# Shaping a nanobody against a DUF1508 protein

The surface covered by this nanobody was a stretch of β-strands and flanking loops on a bacterial DUF1508 domain-containing protein, with exposed hydrophobic side chains among polar ones. All structures and binding effects described here came from computer prediction, not laboratory measurement.

Target sequence: MAKFVISRSTNAQYYFTFHGDNGERMLLSEMYVTKQSAINGAGAAKAASPYDKNYSRLTASNNQPYFLLKAENGQVLGVSETYSSTYARDTAIDTMKRTAPSASIVDNT

Starting nanobody: QVQLQESGGGLVQAGGSLRLSCAAAGRTSSIYAIGWFRQAPGKEREFVGTMNFIYDSTYYADSVKGRFIISRDNAKNTVYLQMNSLKPEDTAVYYCAAEDLRNLTYGTYDYWGQGTQVTVSS

Computed backbone of the complex, before any changes:
């Protein structure tokens, strides 16, 4: 099942990742000082996830595509891995738009 | 395929300042964060601070918070550690390390520098 997972880092901060149906990590948040902030961030990412306008399609140097998911105010909610092609990046965005809006938020701390 | 090189270490009196540099070379396009670590003789390596390039955020260990500042020069592919109000207990070999987007997790440092010695005399 697709899910947002709340985790604690080795430095005692919190973050979330989004996991697709196959368990693949697709999105990584910033670190938060509190667990509640990470939960709120995951909720914001879930709410933003259905809308194509919230995805920024980017290319790192060496032509490595990736994407950001953003809130309406421009705040970055999550970053993807880099992909081998724009097709793979865009396919991952479509997967997020389909699966993330209904995904649960799971506390793995 | 990513090489990190620290520089700027040396001897400094307590209360003084020192700036370390971490220069990155190679295939750096997927590096999203640079962390600083230190290891004193006979002790475990300890986290000092990190800068995340995606979120433009920094985080510091409590022992250095307010005294150390991480900054970046994108044009030179270089990250700095400004160390102020130095104490004898800051004496250590300082390392920079890089995190790669491929794993989408924190705390997995894929590339490490060779280290630079910082010695703080009382």
């Amino acid at each position: 099942m697709a899910k947002f997972v709340i985790s604690r880092s080795t430095n005692a901060q919190y973050y979330f990742t989004f996991h697709g149906d196959n368990g693949e990590r697709m999105l990584l948040s910033e670190m938060y000082v509190t667990k509640q902030s990470a939960i709120n961030g995951a909720g914001a990412a879930k709410a933003a996830s259905p809308y194509d306008k919230n995805y920024s399609r980017l290319t790192a140097s060496n032509n490595q595509p990736y994407f950001l998911l953003k809130a309406e105010n421009g705040q970055v909610l999550g970053v993807s891995e880099t992909y081998s092609s724009t097709y793979a990046r865009d396919t991952a965005i479509d997967t997020m738009k389909r699966t993330a809006p209904s995904a649960s938020i799971v506390d793995n701390t | 395929q990513v090489q990190l090189q620290e520089s700027g270490g040396g001897l400094v009196q307590a209360g003084g300042s020192l700036r370390l540099s971490c220069a990155a070379a190679g295939r750096t396009s997927s590096i999203y964060a640079i962390g600083w670590f230190r290891q004193a003789p006979g002790k475990e390596r300890e986290f000092v601070g990190t800068m995340n390039f995606i979120y433009d955020s920094t985080y510091y260990a409590d022992s250095v918070k307010g005294r150390f500042i991480i900054s970046r020069d994108n044009a030179k592919n270089t990250v700095y550690l400004q160390m102020n109000s130095l104490k004898p207990e800051d004496t250590a070999v300082y390392y920079c390390a890089a995190e790669d987007l491929r794993n989408l997790t924190y705390g997995t440092y894929d590339y490490w520098g060779q280290g630079t010695q910082v010695t703080v005399s009382s």

Numbering ran sequentially along each chain, without an antibody scheme. Initially, the binder's CDR1 lay against target L28 and S61, CDR2 reached from target N11 to V79, and CDR3 covered the region around target Y15, R25 and E81.

## S29->G

Binder S29, in CDR1, rested on target S61. Put simply, S29->G made this binder stick more tightly in the prediction, and the design became the running best. Glycine only grazed target A60, S61 and N62, and two CDR3 hydrogen bonds to target R25 vanished, so the contacts did not explain the gain.

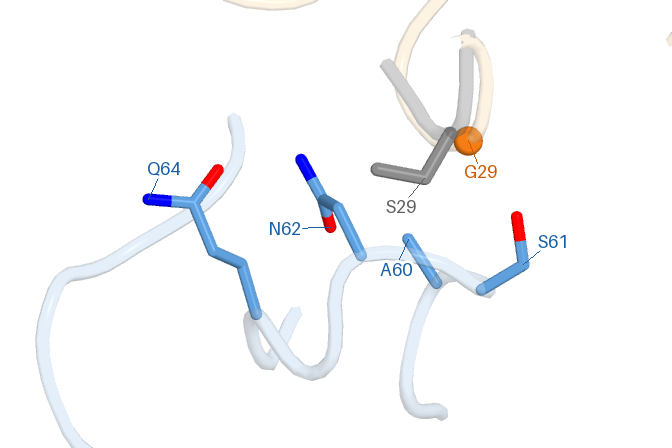
S29->G beside target A60, S61 and N62, with the old side chain gray, the new one orange and target residues blue. In every panel, a dashed line is a polar contact in that particular model; some don't hold up in repeat predictions, and the text doesn't count them.

## Y55->W, Y59->F and L104->Y

In CDR2, Y55 hydrogen-bonded to the target backbone at L28 and V79, and Y59 did so at N11. CDR3's L104 touched target R25, M26, L28, S80 and E81. What these substitutions did, basically, was reduce predicted binding. W55 bonded to target V76 instead, F59 left target N11, and Y104 added hydrogen bonds to target R25 and M26. No single culprit could be identified.

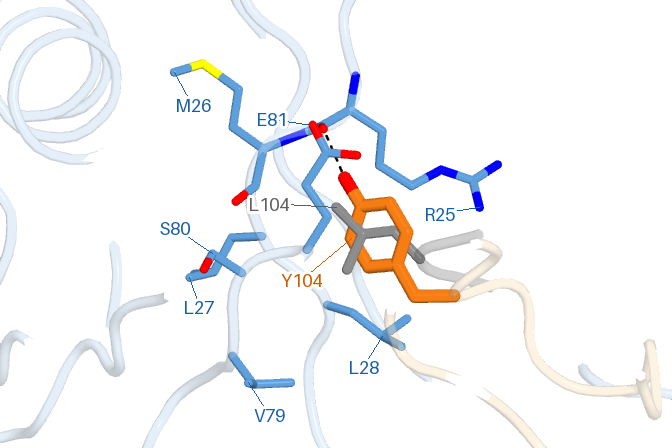
L104->Y with target R25, M26, L28 and E81.

## Y32->R and G107->D

CDR1's Y32 lay on target L28, while CDR3's G107 had no stable contact. Per the model, binding after these substitutions moved upward relative to the running best, and both were kept. R32 still touched target L28, and D107 met target S9 and T10, hydrogen-bonding to the threonine's backbone and side chain. A carboxylate plausibly suited these donors, though neither substitution was tried alone.

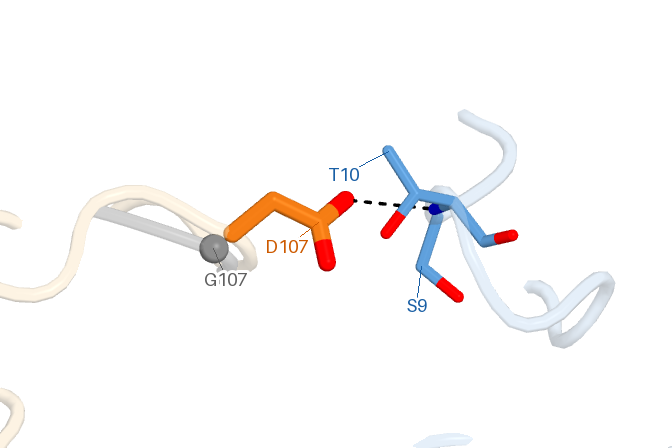
G107->D beside target S9 and T10.

## I54->T and Y55->W

CDR2's I54 touched target V79, while Y55 lay across target S29, E30, V76 and V79. Modeling suggested that, with both substitutions, the binder lost affinity. T54 made only glancing contact, and W55 again bonded to the backbone of target V76. Threonine may have covered the hydrophobic patch poorly, or tryptophan may have been too bulky.

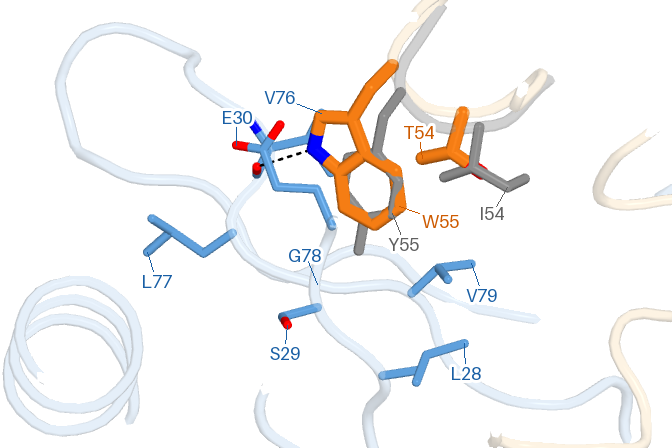
I54->T and Y55->W near target S29, E30, V76 and V79.

## S30->T and Y106->F

CDR1's S30 brushed target N62, Q64 and T82. CDR3's Y106 sat against target Y15, L28 and M31 and bonded to the backbone of target S29. By the prediction, this pair was likely a large setback. T30 remained peripheral, and F106 kept the ring contacts without the hydrogen bond, modest changes that left the drop unexplained.

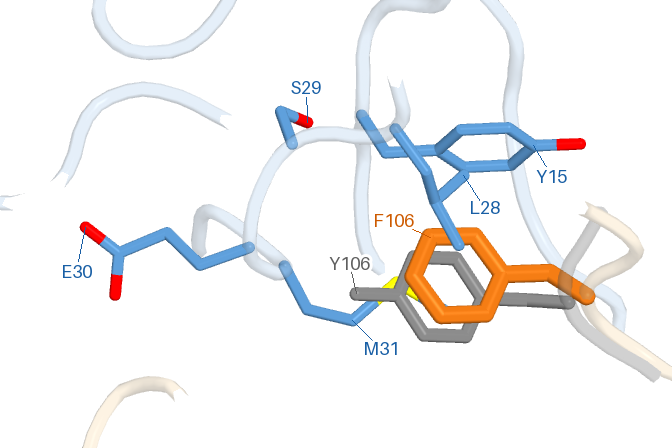
Y106->F among target Y15, L28, S29 and M31.

## Y106->A

This design removed the same tyrosine's ring from its seat on target Y15, L28 and M31. Y106->A seemed to leave computed affinity roughly intact, and the running best kept tyrosine. Alanine touched only target Y15, suggesting that neither the ring nor its hydrogen bond was essential.

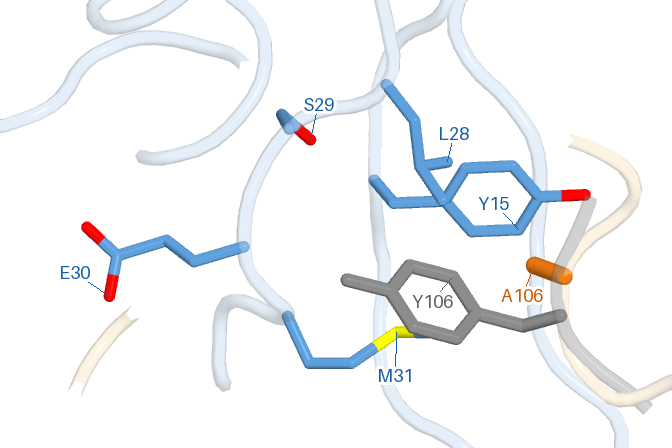
Y106->A with target Y15, L28 and M31.

## S30->N, R32->L and L101->P

Binder S30 skimmed target N62, R32 touched target L28, and CDR3's L101 nestled against target Y66, V79 and T82. Put simply, these substitutions made the modelled binder stick far less tightly. N30 bonded to target N62 and L32 retained target L28, but P101 lost steady contact. Losing leucine's packing, or constraining the loop with proline, was a plausible cause.

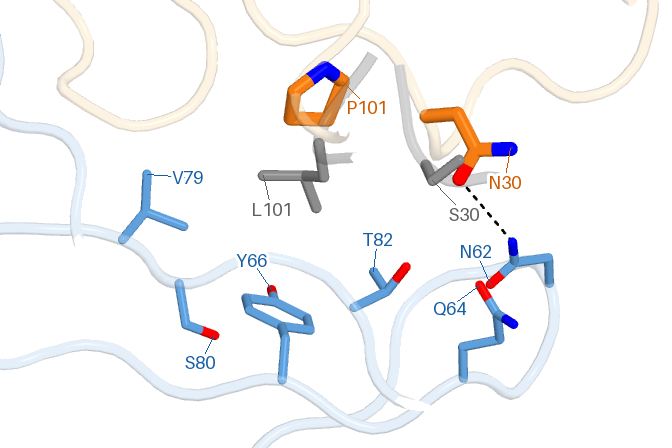
L101->P and S30->N near target N62, Y66, V79 and T82.

## Y59->F and Y106->R

Binder Y59 touched target N11 and Q13, and Y106 lay on target Y15, L28 and M31. What this pair did was sharply reduce predicted binding. F59 kept only target Q13, while R106 reproduced tyrosine's contacts, hydrogen bond included. A charge beside hydrophobic residues may have been costly.

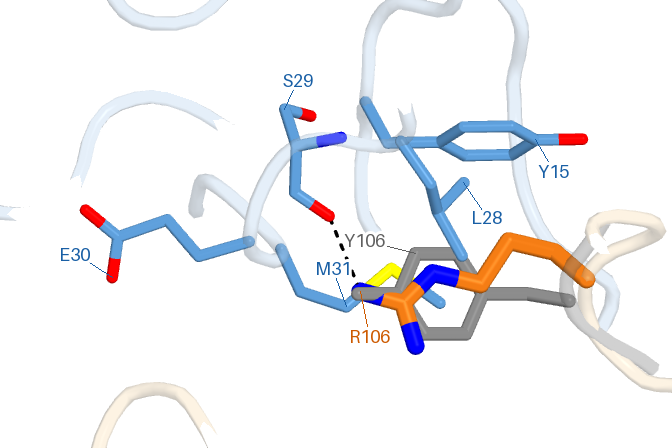
Y106->R beside target Y15, L28, S29 and M31.

## L101->G and T105->I

In CDR3, L101 contacted target Y66, V79 and T82, while T105 grazed target Y15, R25 and L28. Per the model, binding after these substitutions fell far below the running best. I105 settled on target R25, but G101 held no lasting contact, again pointing tentatively to the missing leucine.

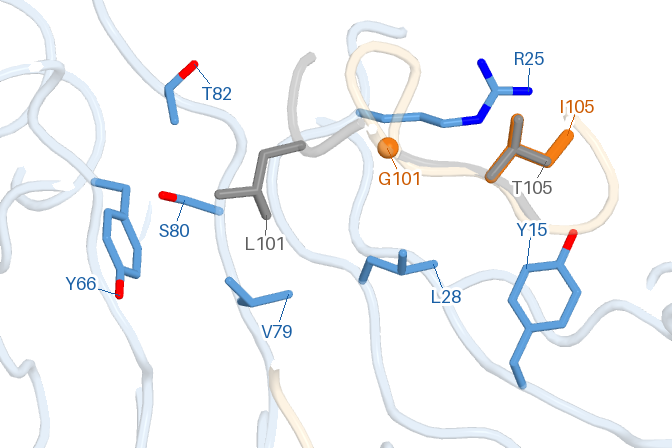
L101->G and T105->I with target R25, Y66, V79 and T82.

## G29->V, R32->I and L101->K

Binder G29 skirted the target loop around S61, R32 touched target L28, and L101 covered target Y66, V79 and T82. Modeling suggested that this design lost a great deal of affinity. V29 gained contact with target S61 and N62, but I32 and K101 scarcely reached the target. Charged lysine probably suited leucine's largely hydrophobic site poorly, although the other substitutions could have contributed.

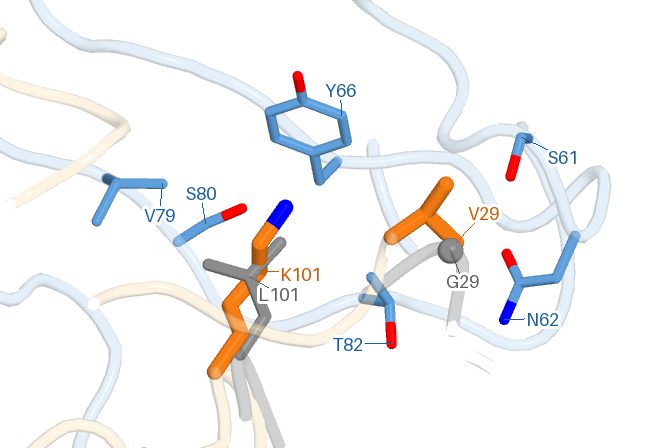
L101->K and G29->V near target S61, N62, Y66 and T82.

## Y55->F, E99->Q and T105->N

Binder Y55 bonded to the target backbone at L28 and V79. In CDR3, E99 had no steady partner and T105 only brushed the surface around target R25. The trio was likely an improvement, according to the model, and became the running best. F55 gave up both hydrogen bonds but lay across target S29, E30, V76, G78 and V79, while Q99 and N105 made little or no contact. The hydroxyl thus appeared dispensable, though the gain could not be assigned to one substitution.

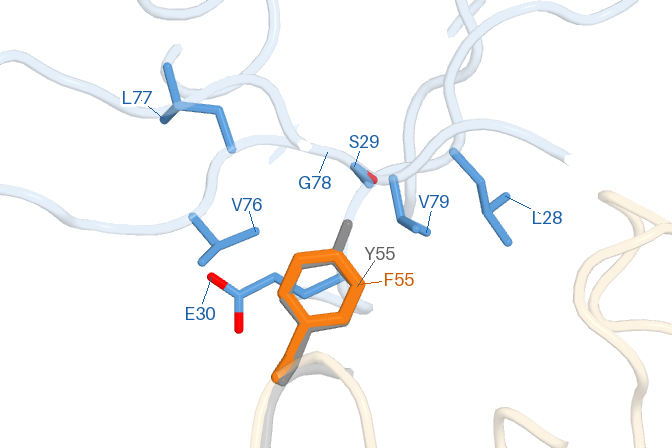
Y55->F against target S29, E30, V76, G78 and V79.

## F55->S and Y59->T

Binder F55 covered the patch around target V76 and V79, and Y59 touched target Q13. These substitutions seemed to diminish predicted affinity greatly. T59 retained its contact, whereas S55 merely grazed target E30, making the lost ring at 55 the likelier cause.

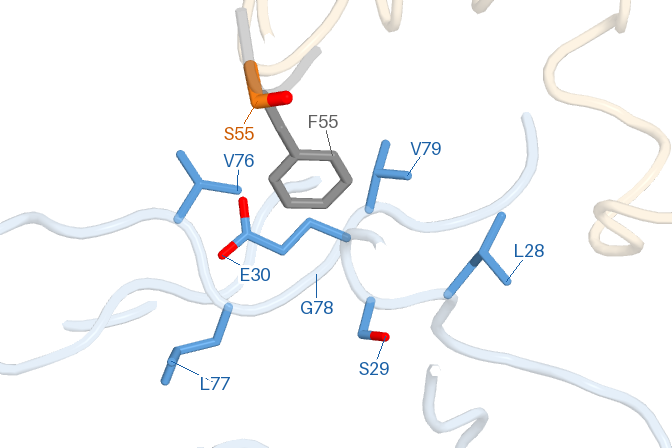
F55->S with target E30, V76 and V79.

## I34->V

CDR1's I34 had no consistent contact with the target. Put simply, I34->V left the binder predicted to stick about as before, and it was not carried forward. Valine also stayed off the interface, which probably explained the indifference.

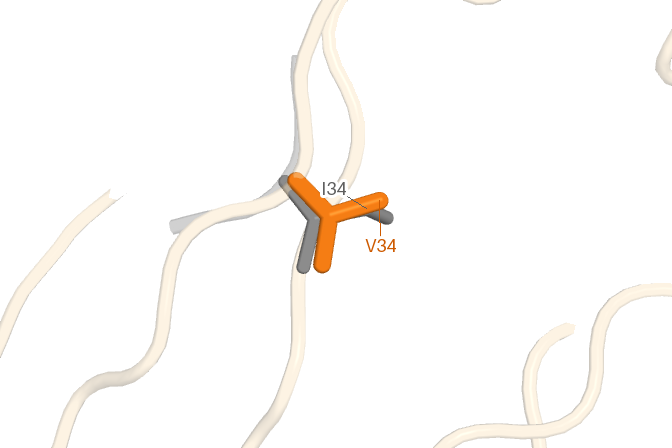
I34->V, with no target residue close enough to draw.

## Y59->F

Binder Y59 leaned on target Q13. What Y59->F did alone, basically, was leave computed binding as it was, so tyrosine stayed. F59 touched target N11 and Q13, and the hydroxyl appeared unnecessary. This cast suspicion on Y106->R in the earlier pairing, although the running best had since changed.

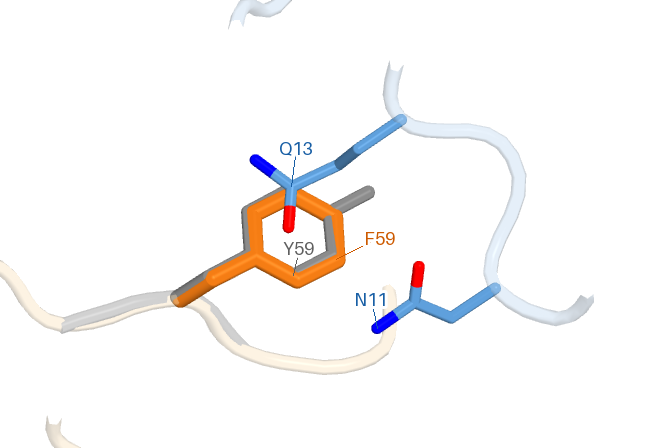
Y59->F beside target N11 and Q13.

## F55->N and L104->Q

Binder F55 lay over target V76, G78 and V79, while L104 spanned target R25 through L28, plus S80 and E81. Per the model, binding after these substitutions moved steeply downward. N55 offered only a hydrogen bond to target E30, and Q104 kept the backbone bond to target R25 but lost target M26, L27 and S80. Polar amides apparently could not replace the hydrophobic coverage at one or both sites.

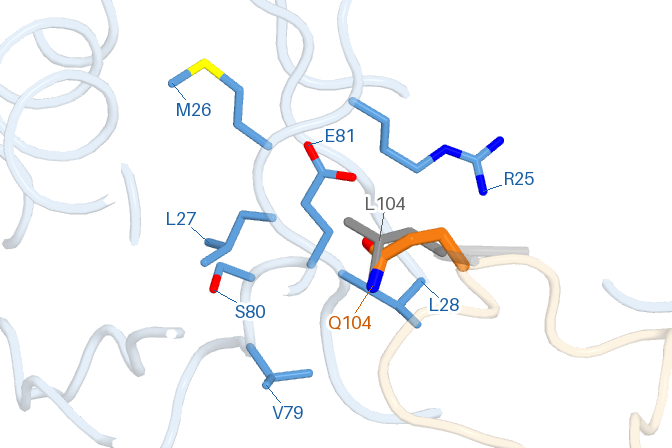
L104->Q among target R25, M26, L27, L28 and E81.

## F55->D, L101->F and Y106->L

Binder F55 and L101 both touched target V79, and Y106 rested on target Y15, L28 and M31. Modeling suggested that, with these substitutions, the binder lost much of its affinity. No reliable pose emerged, so new contacts could not be read. Aspartate near target E30 might have been repelled, but that remained conjecture.

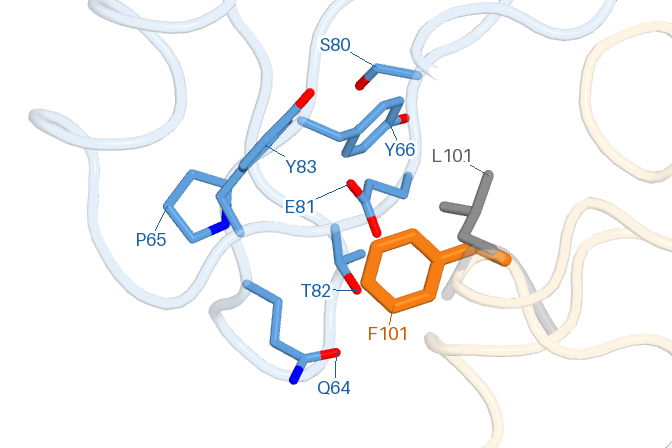
L101->F, laid onto the earlier design's pose, near target Y66, S80 and T82.

## The substitutions carried forward

The best design overall combined S29->G, Y32->R, Y55->F, E99->Q, T105->N and G107->D. It was predicted to bind far better than the starting nanobody, with a confidently modelled interface.

Final sequence: QVQLQESGGGLVQAGGSLRLSCAAAGRTGSIRAIGWFRQAPGKEREFVGTMNFIFDSTYYADSVKGRFIISRDNAKNTVYLQMNSLKPEDTAVYYCAAQDLRNLNYDTYDYWGQGTQVTVSS

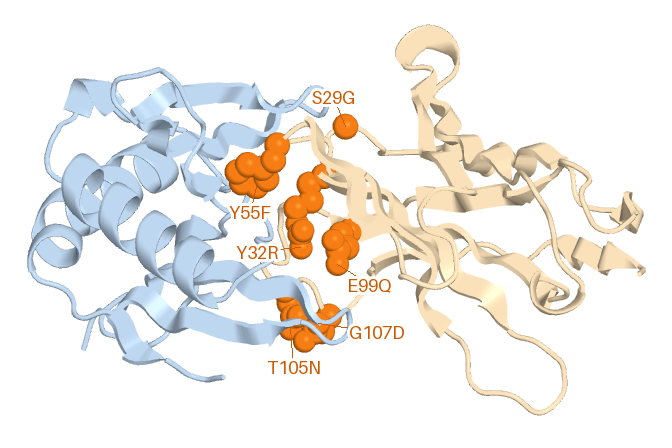
The whole final complex, with the target pale blue, the binder pale orange and side chains that differ from the start as orange spheres.

## What this target wanted

The predictions favored hydrophobic coverage at the centre: binder I54 on target V79, F55 across target V76, G78 and V79, L101 against target Y66 and V79, and L104 along target R25 through L28. At the rim they favored glycine at binder position 29 and, introduced together with R32, an aspartate at 107 that bonded to target T10. Binder position 59 accepted either tyrosine or phenylalanine, and 106 tolerated alanine despite tyrosine's extensive contacts.

Designs fared worse with tryptophan or small polar residues at binder position 55, threonine at 54, any tested replacement of L101 or L104, or phenylalanine, arginine or leucine at 106. Those warnings all came from combined substitutions, so individual blame stayed uncertain. Taken together, the predictions favored keeping well-fitted hydrophobic side chains over trading them for extra hydrogen bonds.